User: The target is a glutaredoxin from the Terrabacteria group, and the binder is a nanobody. Where do they meet?

Target sequence: MNRDASILVGLPNRVIIFTTDSCTFCVHAKSLLGKRGVVFEEVSLAAHPELQHELAGVTGLTSFPQIIVDGEILGGLNELRAADKDGTLAAWRAEQPGSTPATA

Starting nanobody: EVQLVESGGGVVQPGGSLRLSCAASGFTFSIYEMSWVRQAPGKGPEWVSSIGGGGDQTLYADSVKGRFTISRDNSKNTLYLQMNSLRPEDTALYYCARDVYFLGDELDEEDLAHSSQGTLVTVSS

Structure prediction before any mutation:
């Protein structure tokens, strides 16, 4: 991560989704990941406004969800939907070690 | 109990416009995302558009982007869909729904647990 966000240190999954409370787009992003069998880690920042500010400084984004893949900003829900349509999510699932996709 | 009642369907010429409404009751409307879903004759349900509880987050299926506008009035517990530049392929039963989480074009019954009965939109000469 070029911007060195401490918030990302020690997170083992390649796909990380940052969320907040009352976030409908966050629910959709998680639903899409679940339907496609992509393993992800959710990090809720609802109780952590200081970390929301830190994240915005790293990503340049002020809205949620914010999705990080292999330490690089992907974007929000619209970018995730685009990645689904171009086959990227299927590739992520295929690269997962021996996993059977879970339906959400 | 959740109730959703839609209106505004009808017959319109290609290129025309139509505005759908959906009246909601039985839940706190302003905190829930609302969606429009359509079902063309002989096809499965297709997600059209969604809007967050506050009205500031919107999503559109690619087939309707730039032509349809979703909106809501939380003071009236009402959801809207403004449909412009209508095409024959927009002909479908349109209905509103709460708790549509998957935004693909192959929705199932669990995706549509809280939906209205539907209003028919026919786009033809």
């Amino acid at each position: 991560m070029n911007r060195d966000a401490s918030i990302l240190v020690g997170l083992p999954n390649r796909v990380i989704i940052f969320t907040t409370d009352s976030c409908t787009f966050c629910v959709h992003a998680k639903s899409l990941l679940g339907k496609r069998g992509v393993v992800f880690e959710e990090v809720s920042l609802a109780a952590h406004p200081e970390l929301q500010h830190e994240l915005a400084g790293v990503t340049g984004l002020t809205s949620f969800p914010q999705i990080i893949v292999d330490g690089e900003i992907l974007g929000g829900l619209n970018e995730l939907r685009a990645a689904d349509k171009d086959g990227t999510l299927a590739a992520w699932r295929a690269e997962q070690p021996g996993s059977t996709p879970a339906t959400a | 109990e959740v109730q959703l009642v839609e209106s505004g369907g009808g017959v319109v010429q290609p290129g025309g416009s139509l505005r759908l409404s959906c009246a909601a009751s039985g839940f706190t409307f302003s905190i829930y995302e609302m969606s429009w879903v359509r079902q063309a004759p002989g096809k499965g349900p297709e997600w059209v558009s969604s809007i967050g509880g506050g009205g500031d987050q919107t999503l559109y299926a690619d087939s309707v982007k730039g032509r349809f506008t979703i909106s809501r009035d939380n003071s009236k517990n009402t959801l809207y869909l403004q449909m412009n530049s209508l095409r024959p392929e927009d002909t479908a039963l349109y209905y509103c729904a709460r708790d549509v989480y998957f935004l693909g074009d192959e929705l199932d019954e669990e995706d549509l647990a809280h939906s209205s009965q539907g209003t028919l939109v026919t786009v033809s000469s």

Reply: The site is largely helical. It includes target residues T24, F25, H28, L32 and L77, along with the positively charged K35, R36, R81 and K85. Numbering is sequential along each chain and follows no antibody scheme. All structures and outcomes here are computed predictions, with nothing measured.

User: Binder F102 lies against target L32, K35 and R36. What does F102→Y do?

Reply: Predicted affinity is essentially unchanged, so the parent sequence, meaning the best design so far, stays. Tyrosine still touches target L32 and K35, and hydrogen-bonds to R36 and, through the backbone, to S31. These bonds bring no evident net gain.

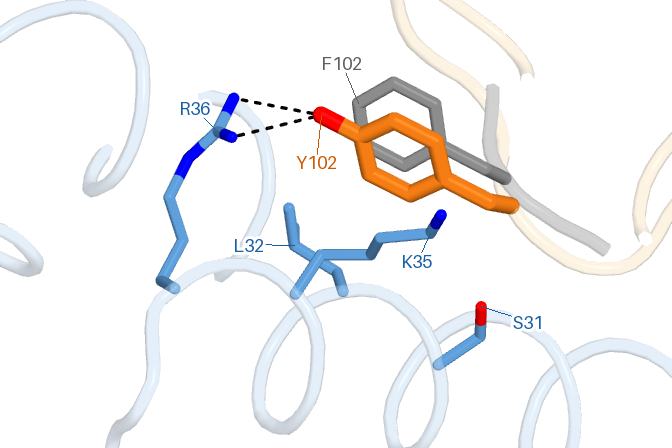
F102→Y beside target S31, L32, K35 and R36, with the old side chain gray, the new one orange and target residues blue. The close-ups each come from a single predicted structure, whose polar contacts are dashed; the text follows the consensus of the predictions, so the two can differ.

User: E33 touches target T24 and hydrogen-bonds to H28, which binder L103 also touches. What about E33→M with L103→G?

Reply: The variant ranks lower and is dropped. It has no reliable pose. Losing either the hydrogen bond or the leucine's packing could be responsible, but the pair cannot separate them.

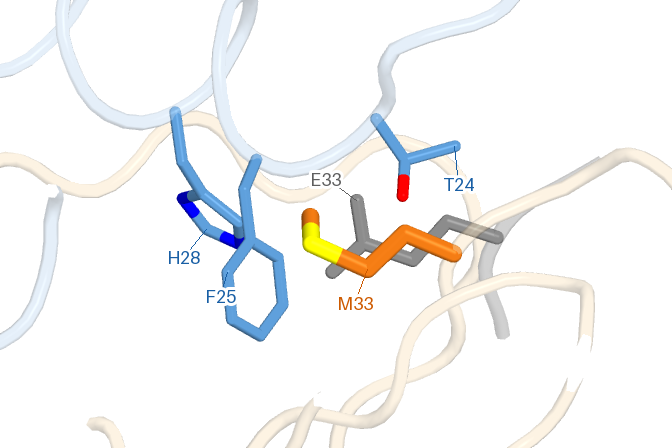
E33→M with target T24, F25 and H28.

User: And D111→S, where the aspartate forms a salt bridge with target K35?

Reply: The modelled interaction gets weaker, so D111 stays. The new contacts are uncertain, though serine plausibly loses some attraction to this positive surface.

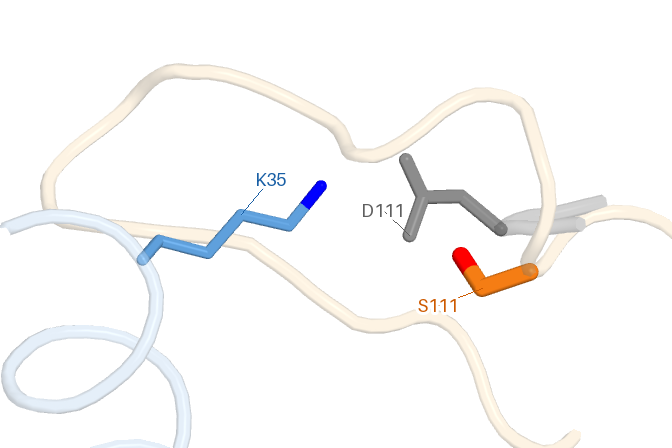
D111→S near target K35, overlaid on the parent's pose.

User: G52 has no steady contact with the target. How does G52→D fare?

Reply: Predicted affinity increases, and this becomes the parent sequence. D52 rests against target F25, as binder E33 now does, and binder L59 reaches target N78. The salt bridge from D111 to target K35 disappears, so fuller packing around F25 may outweigh that loss.

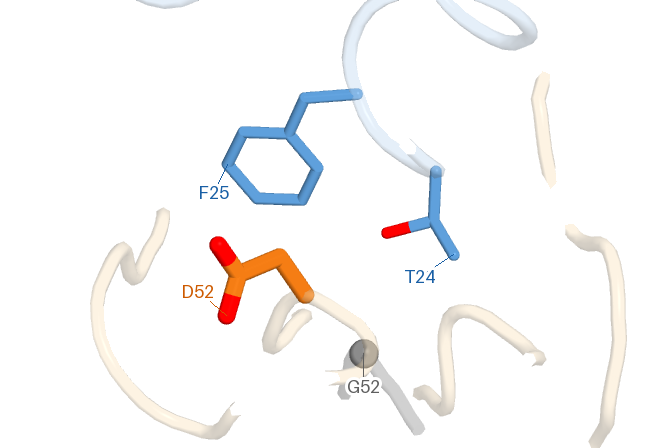
G52→D with target T24 and F25.

User: Y32 only grazes target T24. What happens with Y32→T?

Reply: The calculation strongly disfavors it, and Y32 is retained. No dependable pose emerges. So slight a contact does not explain the result; the ring may instead support the nanobody's binding loops.

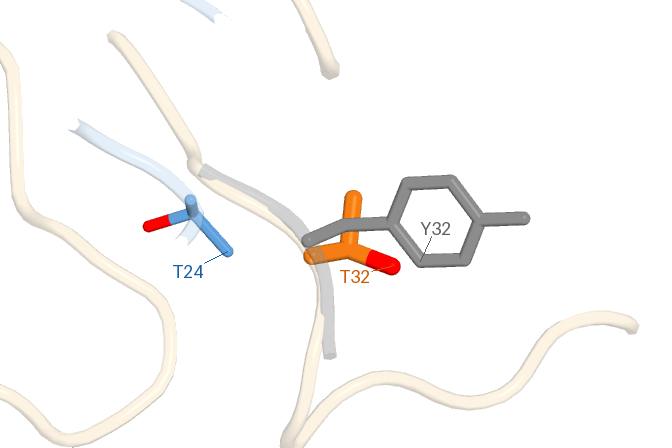
Y32→T near target T24, overlaid on the parent's pose.

User: Suppose Y32→E comes with Y101→V. Besides Y32's light touch on target T24, Y101 contacts target V27, H28 and S31, with a backbone hydrogen bond to H28.

Reply: This variant ranks far lower and is set aside, its placement uncertain. Both replacements tried at position 32 remove the aromatic ring, which could be enough, so the cost of Y101→V alone is unknown.

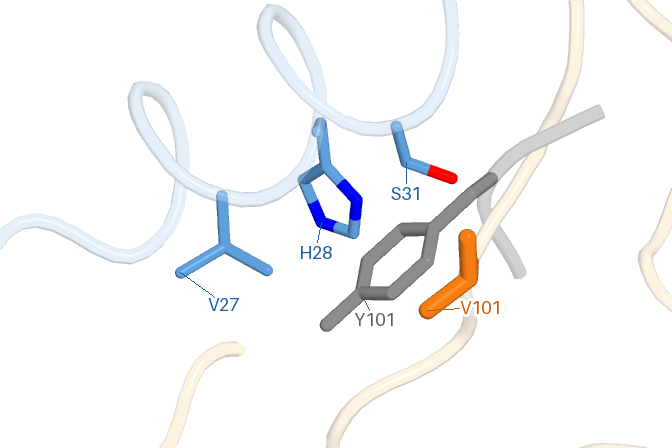
Y101→V with target V27, H28 and S31.

User: I51 brushes target F25, while L103 now sits against target H28 and R81. What of I51→M plus L103→V?

Reply: The modelled interaction gets stronger, and both mutations enter the parent sequence. M51 still hardly reaches target F25, whereas V103 settles against target L32 and K35. Binder E33 gains a hydrogen bond to target T24, and binder T58 a backbone one to target N78. Meanwhile L59 leaves target N78, and Y101 leaves target V27 and H28. The interface seems to reseat, though this variant alone credits neither mutation.

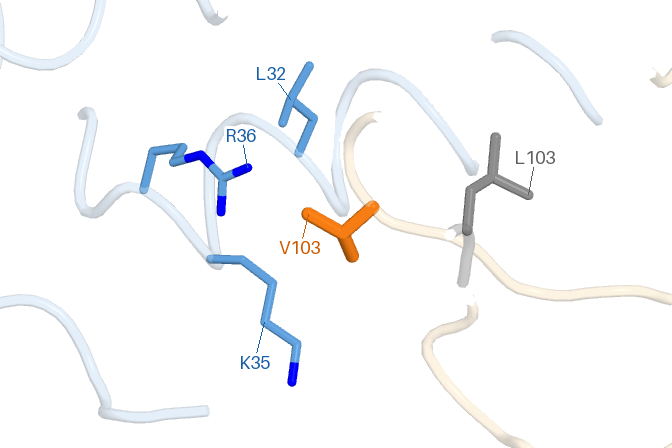
L103→V with target L32, K35 and R36, the earlier binder overlaid on the new pose.

User: What if V103→L restores leucine in place of the valine touching target L32 and K35, leaving M51?

Reply: Predicted affinity decreases sharply, so valine stays. Leucine returns to target H28, as does binder Y101, while E33 loses its hydrogen bond to target T24 and its packing on T24 and H28. This isolates position 103 as important, probably because valine fits beside target L32 and K35.

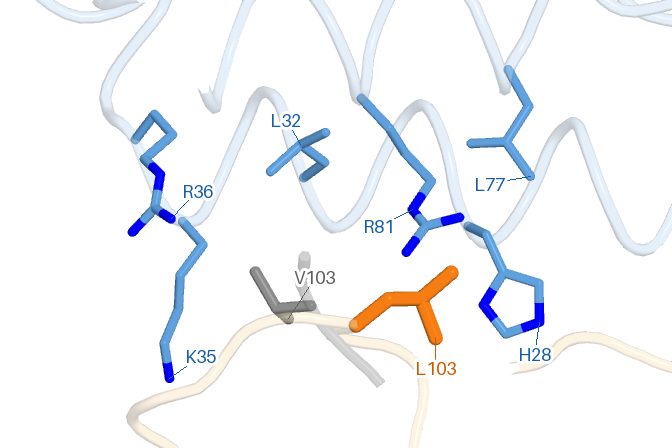
V103→L with target H28, L32, K35, R36, L77 and R81.

User: D105 makes salt bridges with target R81 and K85. How does D105→T compare?

Reply: It is computed to be highly unfavorable and is not kept. The pose is unresolved, but neutral threonine cannot form those salt bridges, which is the likely cost.

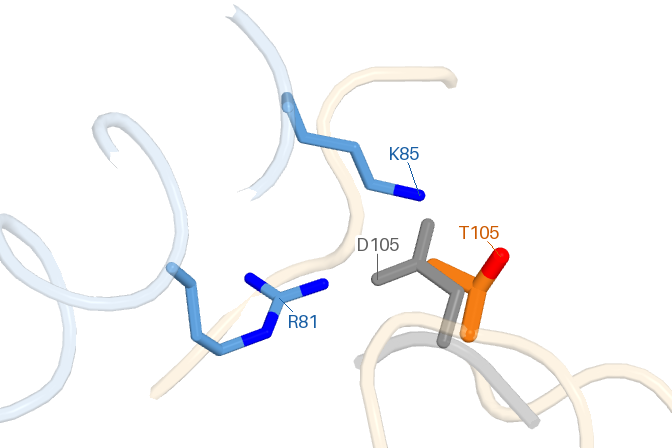
D105→T with target R81 and K85.

User: What does V103→F do at the contact with target L32 and K35?

Reply: The modelled interaction gets much weaker, leaving the parent sequence in place. Phenylalanine touches target L32, K35 and R36, yet E33 loses its hold on target T24, and binder Y60 loses a backbone hydrogen bond to target R81. The bulky ring may shift the rest of the binder.

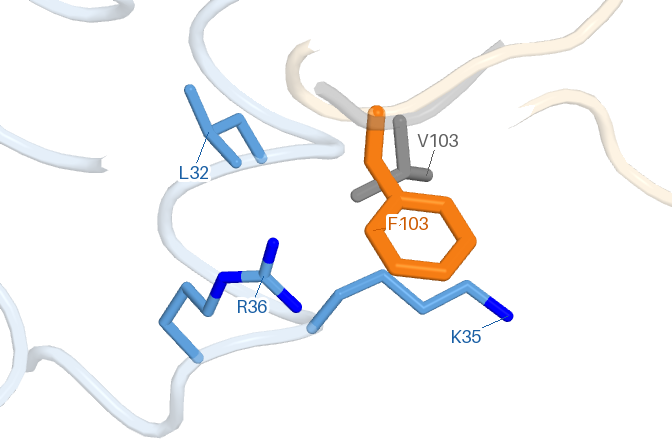
V103→F with target L32, K35 and R36.

User: L59 nestles against target F25 and L77. And L59→R?

Reply: It ranks far below the parent sequence, so L59 remains. There is no trustworthy pose to inspect. Arginine would bring a charge to a hydrophobic patch near the positive target R81, probably a poor match on both counts.

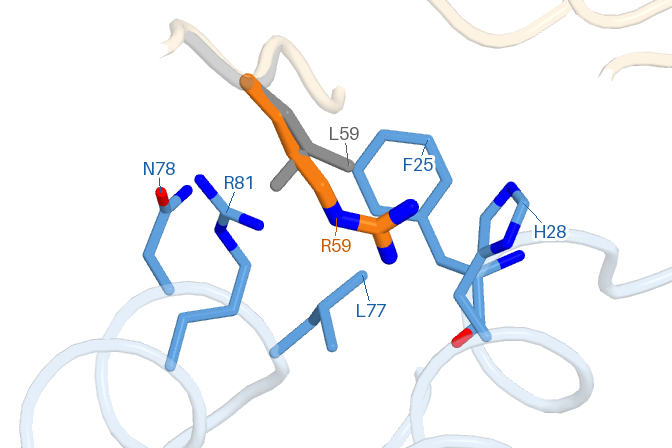
L59→R with target F25, H28, L77, N78 and R81, overlaid on the parent's pose.

User: D52 rests on target F25. What follows from D52→N?

Reply: Predicted affinity decreases, and aspartate is kept. Asparagine touches the same residue, so contacts do not explain the difference. The two are similar in shape, which suggests that the negative charge helps.

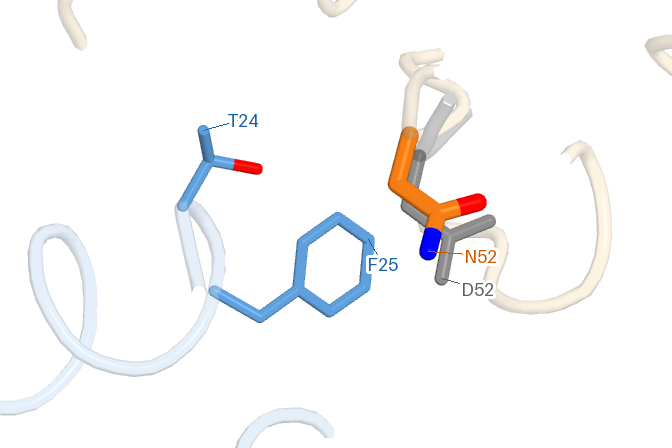
D52→N with target T24 and F25.

User: T58 has a backbone hydrogen bond to target N78. What about T58→N?

Reply: The two rank about level, and T58 stays. Asparagine preserves the bond, as is reasonable for a contact made through the backbone.

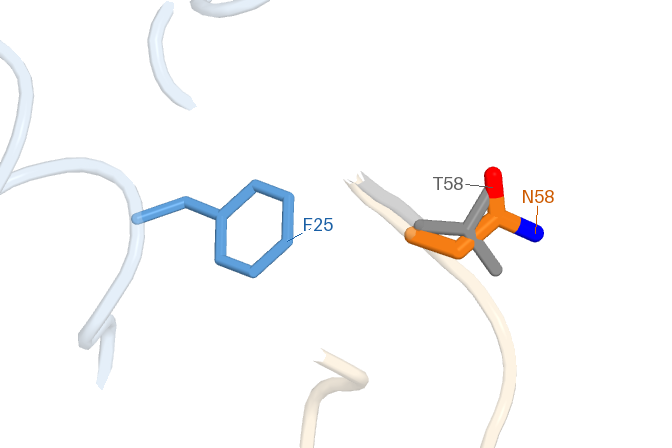
T58→N near target F25.

User: How does V103→A fare, given valine's contacts with target L32 and K35?

Reply: The calculation heavily disfavors it, and it is discarded. Alanine touches target S31 and K35 but no longer L32. It seems too short, while leucine and phenylalanine seem too large or differently shaped.

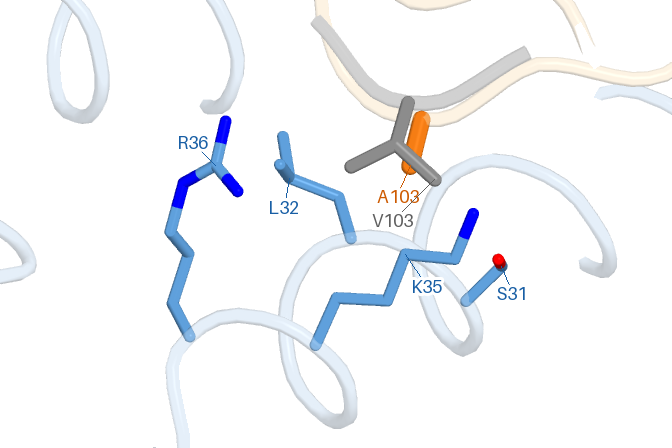
V103→A with target S31, L32, K35 and R36.

User: In the current parent sequence, F102 leans on target H28. What does F102→V do?

Reply: It ranks higher and becomes the parent sequence. V102 makes backbone hydrogen bonds to target H28 and R81. Binder G53 gains one to target T24, and L59 adds contacts with target N78 and R81, although E33 lets go of target T24 and Y60 loses its bond to target R81. Unlike phenylalanine or tyrosine, the smaller valine may let the loop's backbone approach this part of the site.

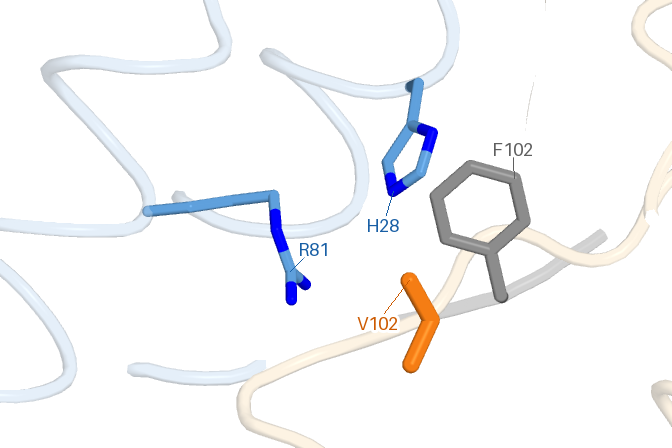
F102→V with target H28 and R81.

User: G104 forms backbone hydrogen bonds with target R81 and D84. What happens with G104→D?

Reply: Predicted affinity decreases steeply, so glycine stays. D104 merely skims target R36. Binder Q57 loses target S63, V103 loses target R36, and D105 loses its salt bridge to target K85. A side chain here may distort the loop, and an acidic one may also be repelled by target D84.

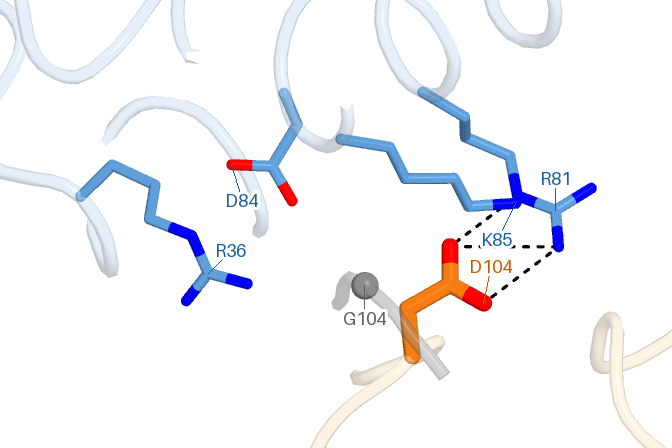
G104→D with target R36, R81, D84 and K85.

User: V103 now contacts target L32, K35 and R36. How does V103→L behave with V102 beside it?

Reply: The modelled interaction again gets far weaker, and valine is retained. This time the binder cannot be placed with confidence. Shrinking the neighbor apparently does not make leucine fit.

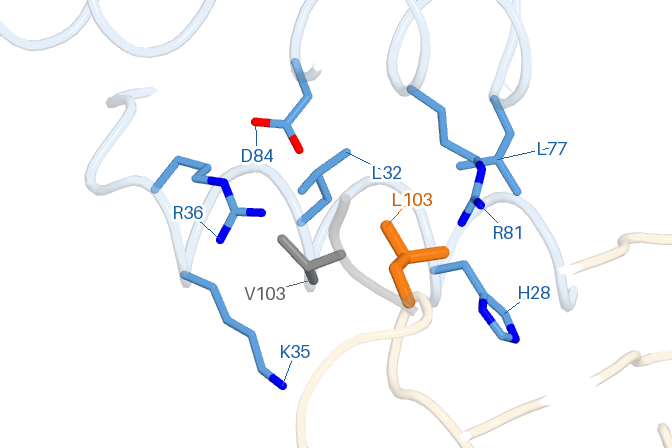
V103→L with target H28, L32, K35, R36, L77, R81 and D84.

User: I31 makes only glancing contact with target T24. And I31→D?

Reply: Predicted affinity holds about steady, and the mutation is not carried forward. D31 is just as marginal to the interface, which may explain the tolerance. A salt bridge from binder D62 to target K85 is lost without evident cost.

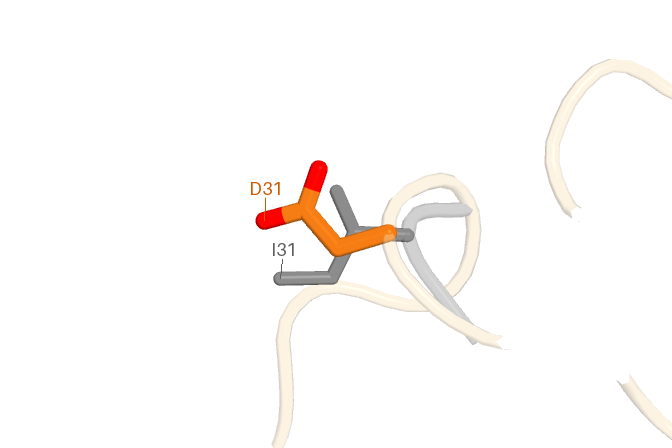
I31→D, with no target residue near enough to draw.

User: Which design ranks highest overall, and what does this target want from a binder?

Reply: The design carrying I51→M, G52→D, F102→V and L103→V ranks far above the start, with a confidently predicted interface.

Its sequence: EVQLVESGGGVVQPGGSLRLSCAASGFTFSIYEMSWVRQAPGKGPEWVSSMDGGGDQTLYADSVKGRFTISRDNSKNTLYLQMNSLRPEDTALYYCARDVYVVGDELDEEDLAHSSQGTLVTVSS

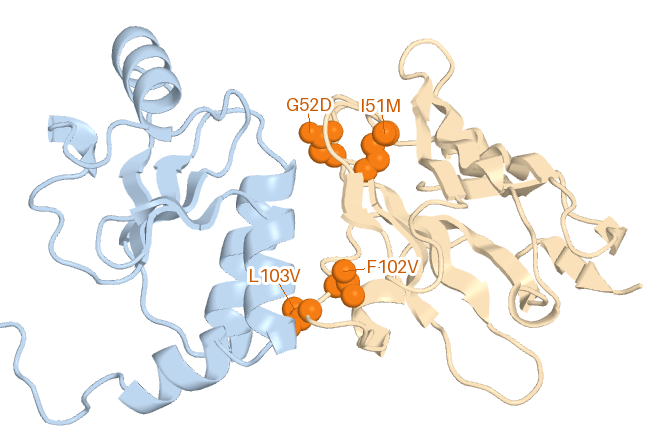
The whole complex, with the target pale blue, the binder pale orange and side chains that differ from the start as orange spheres.

The predictions favor small residues at binder positions 102 to 104: valine at 102, whose backbone bonds to target H28 and R81; valine at 103, against target L32, K35 and R36; and glycine at 104, bonding to target R81 and D84. They also favor aspartate at 105, facing target R81 and K85. Binder D62 and D108 add salt bridges to target K85 and K35, though neither is varied.

Around target F25, the calculation prefers hydrophobic leucine at binder position 59 and aspartate at 52. Binder E33 and Y101 engage target H28, but each is changed only alongside another mutation. Y32 and D111 appear worth keeping despite little direct contact, while M51 has no demonstrated benefit of its own. Positions 31 and 58 tolerate the replacements tried.

The predictions argue against leucine, phenylalanine or alanine at 103, arginine at 59, losing the ring at 32, and neutralizing the aspartates at 52, 105 or 111. They also disfavor aspartate at 104: even on this positive surface, an acid appears to help only where it fits.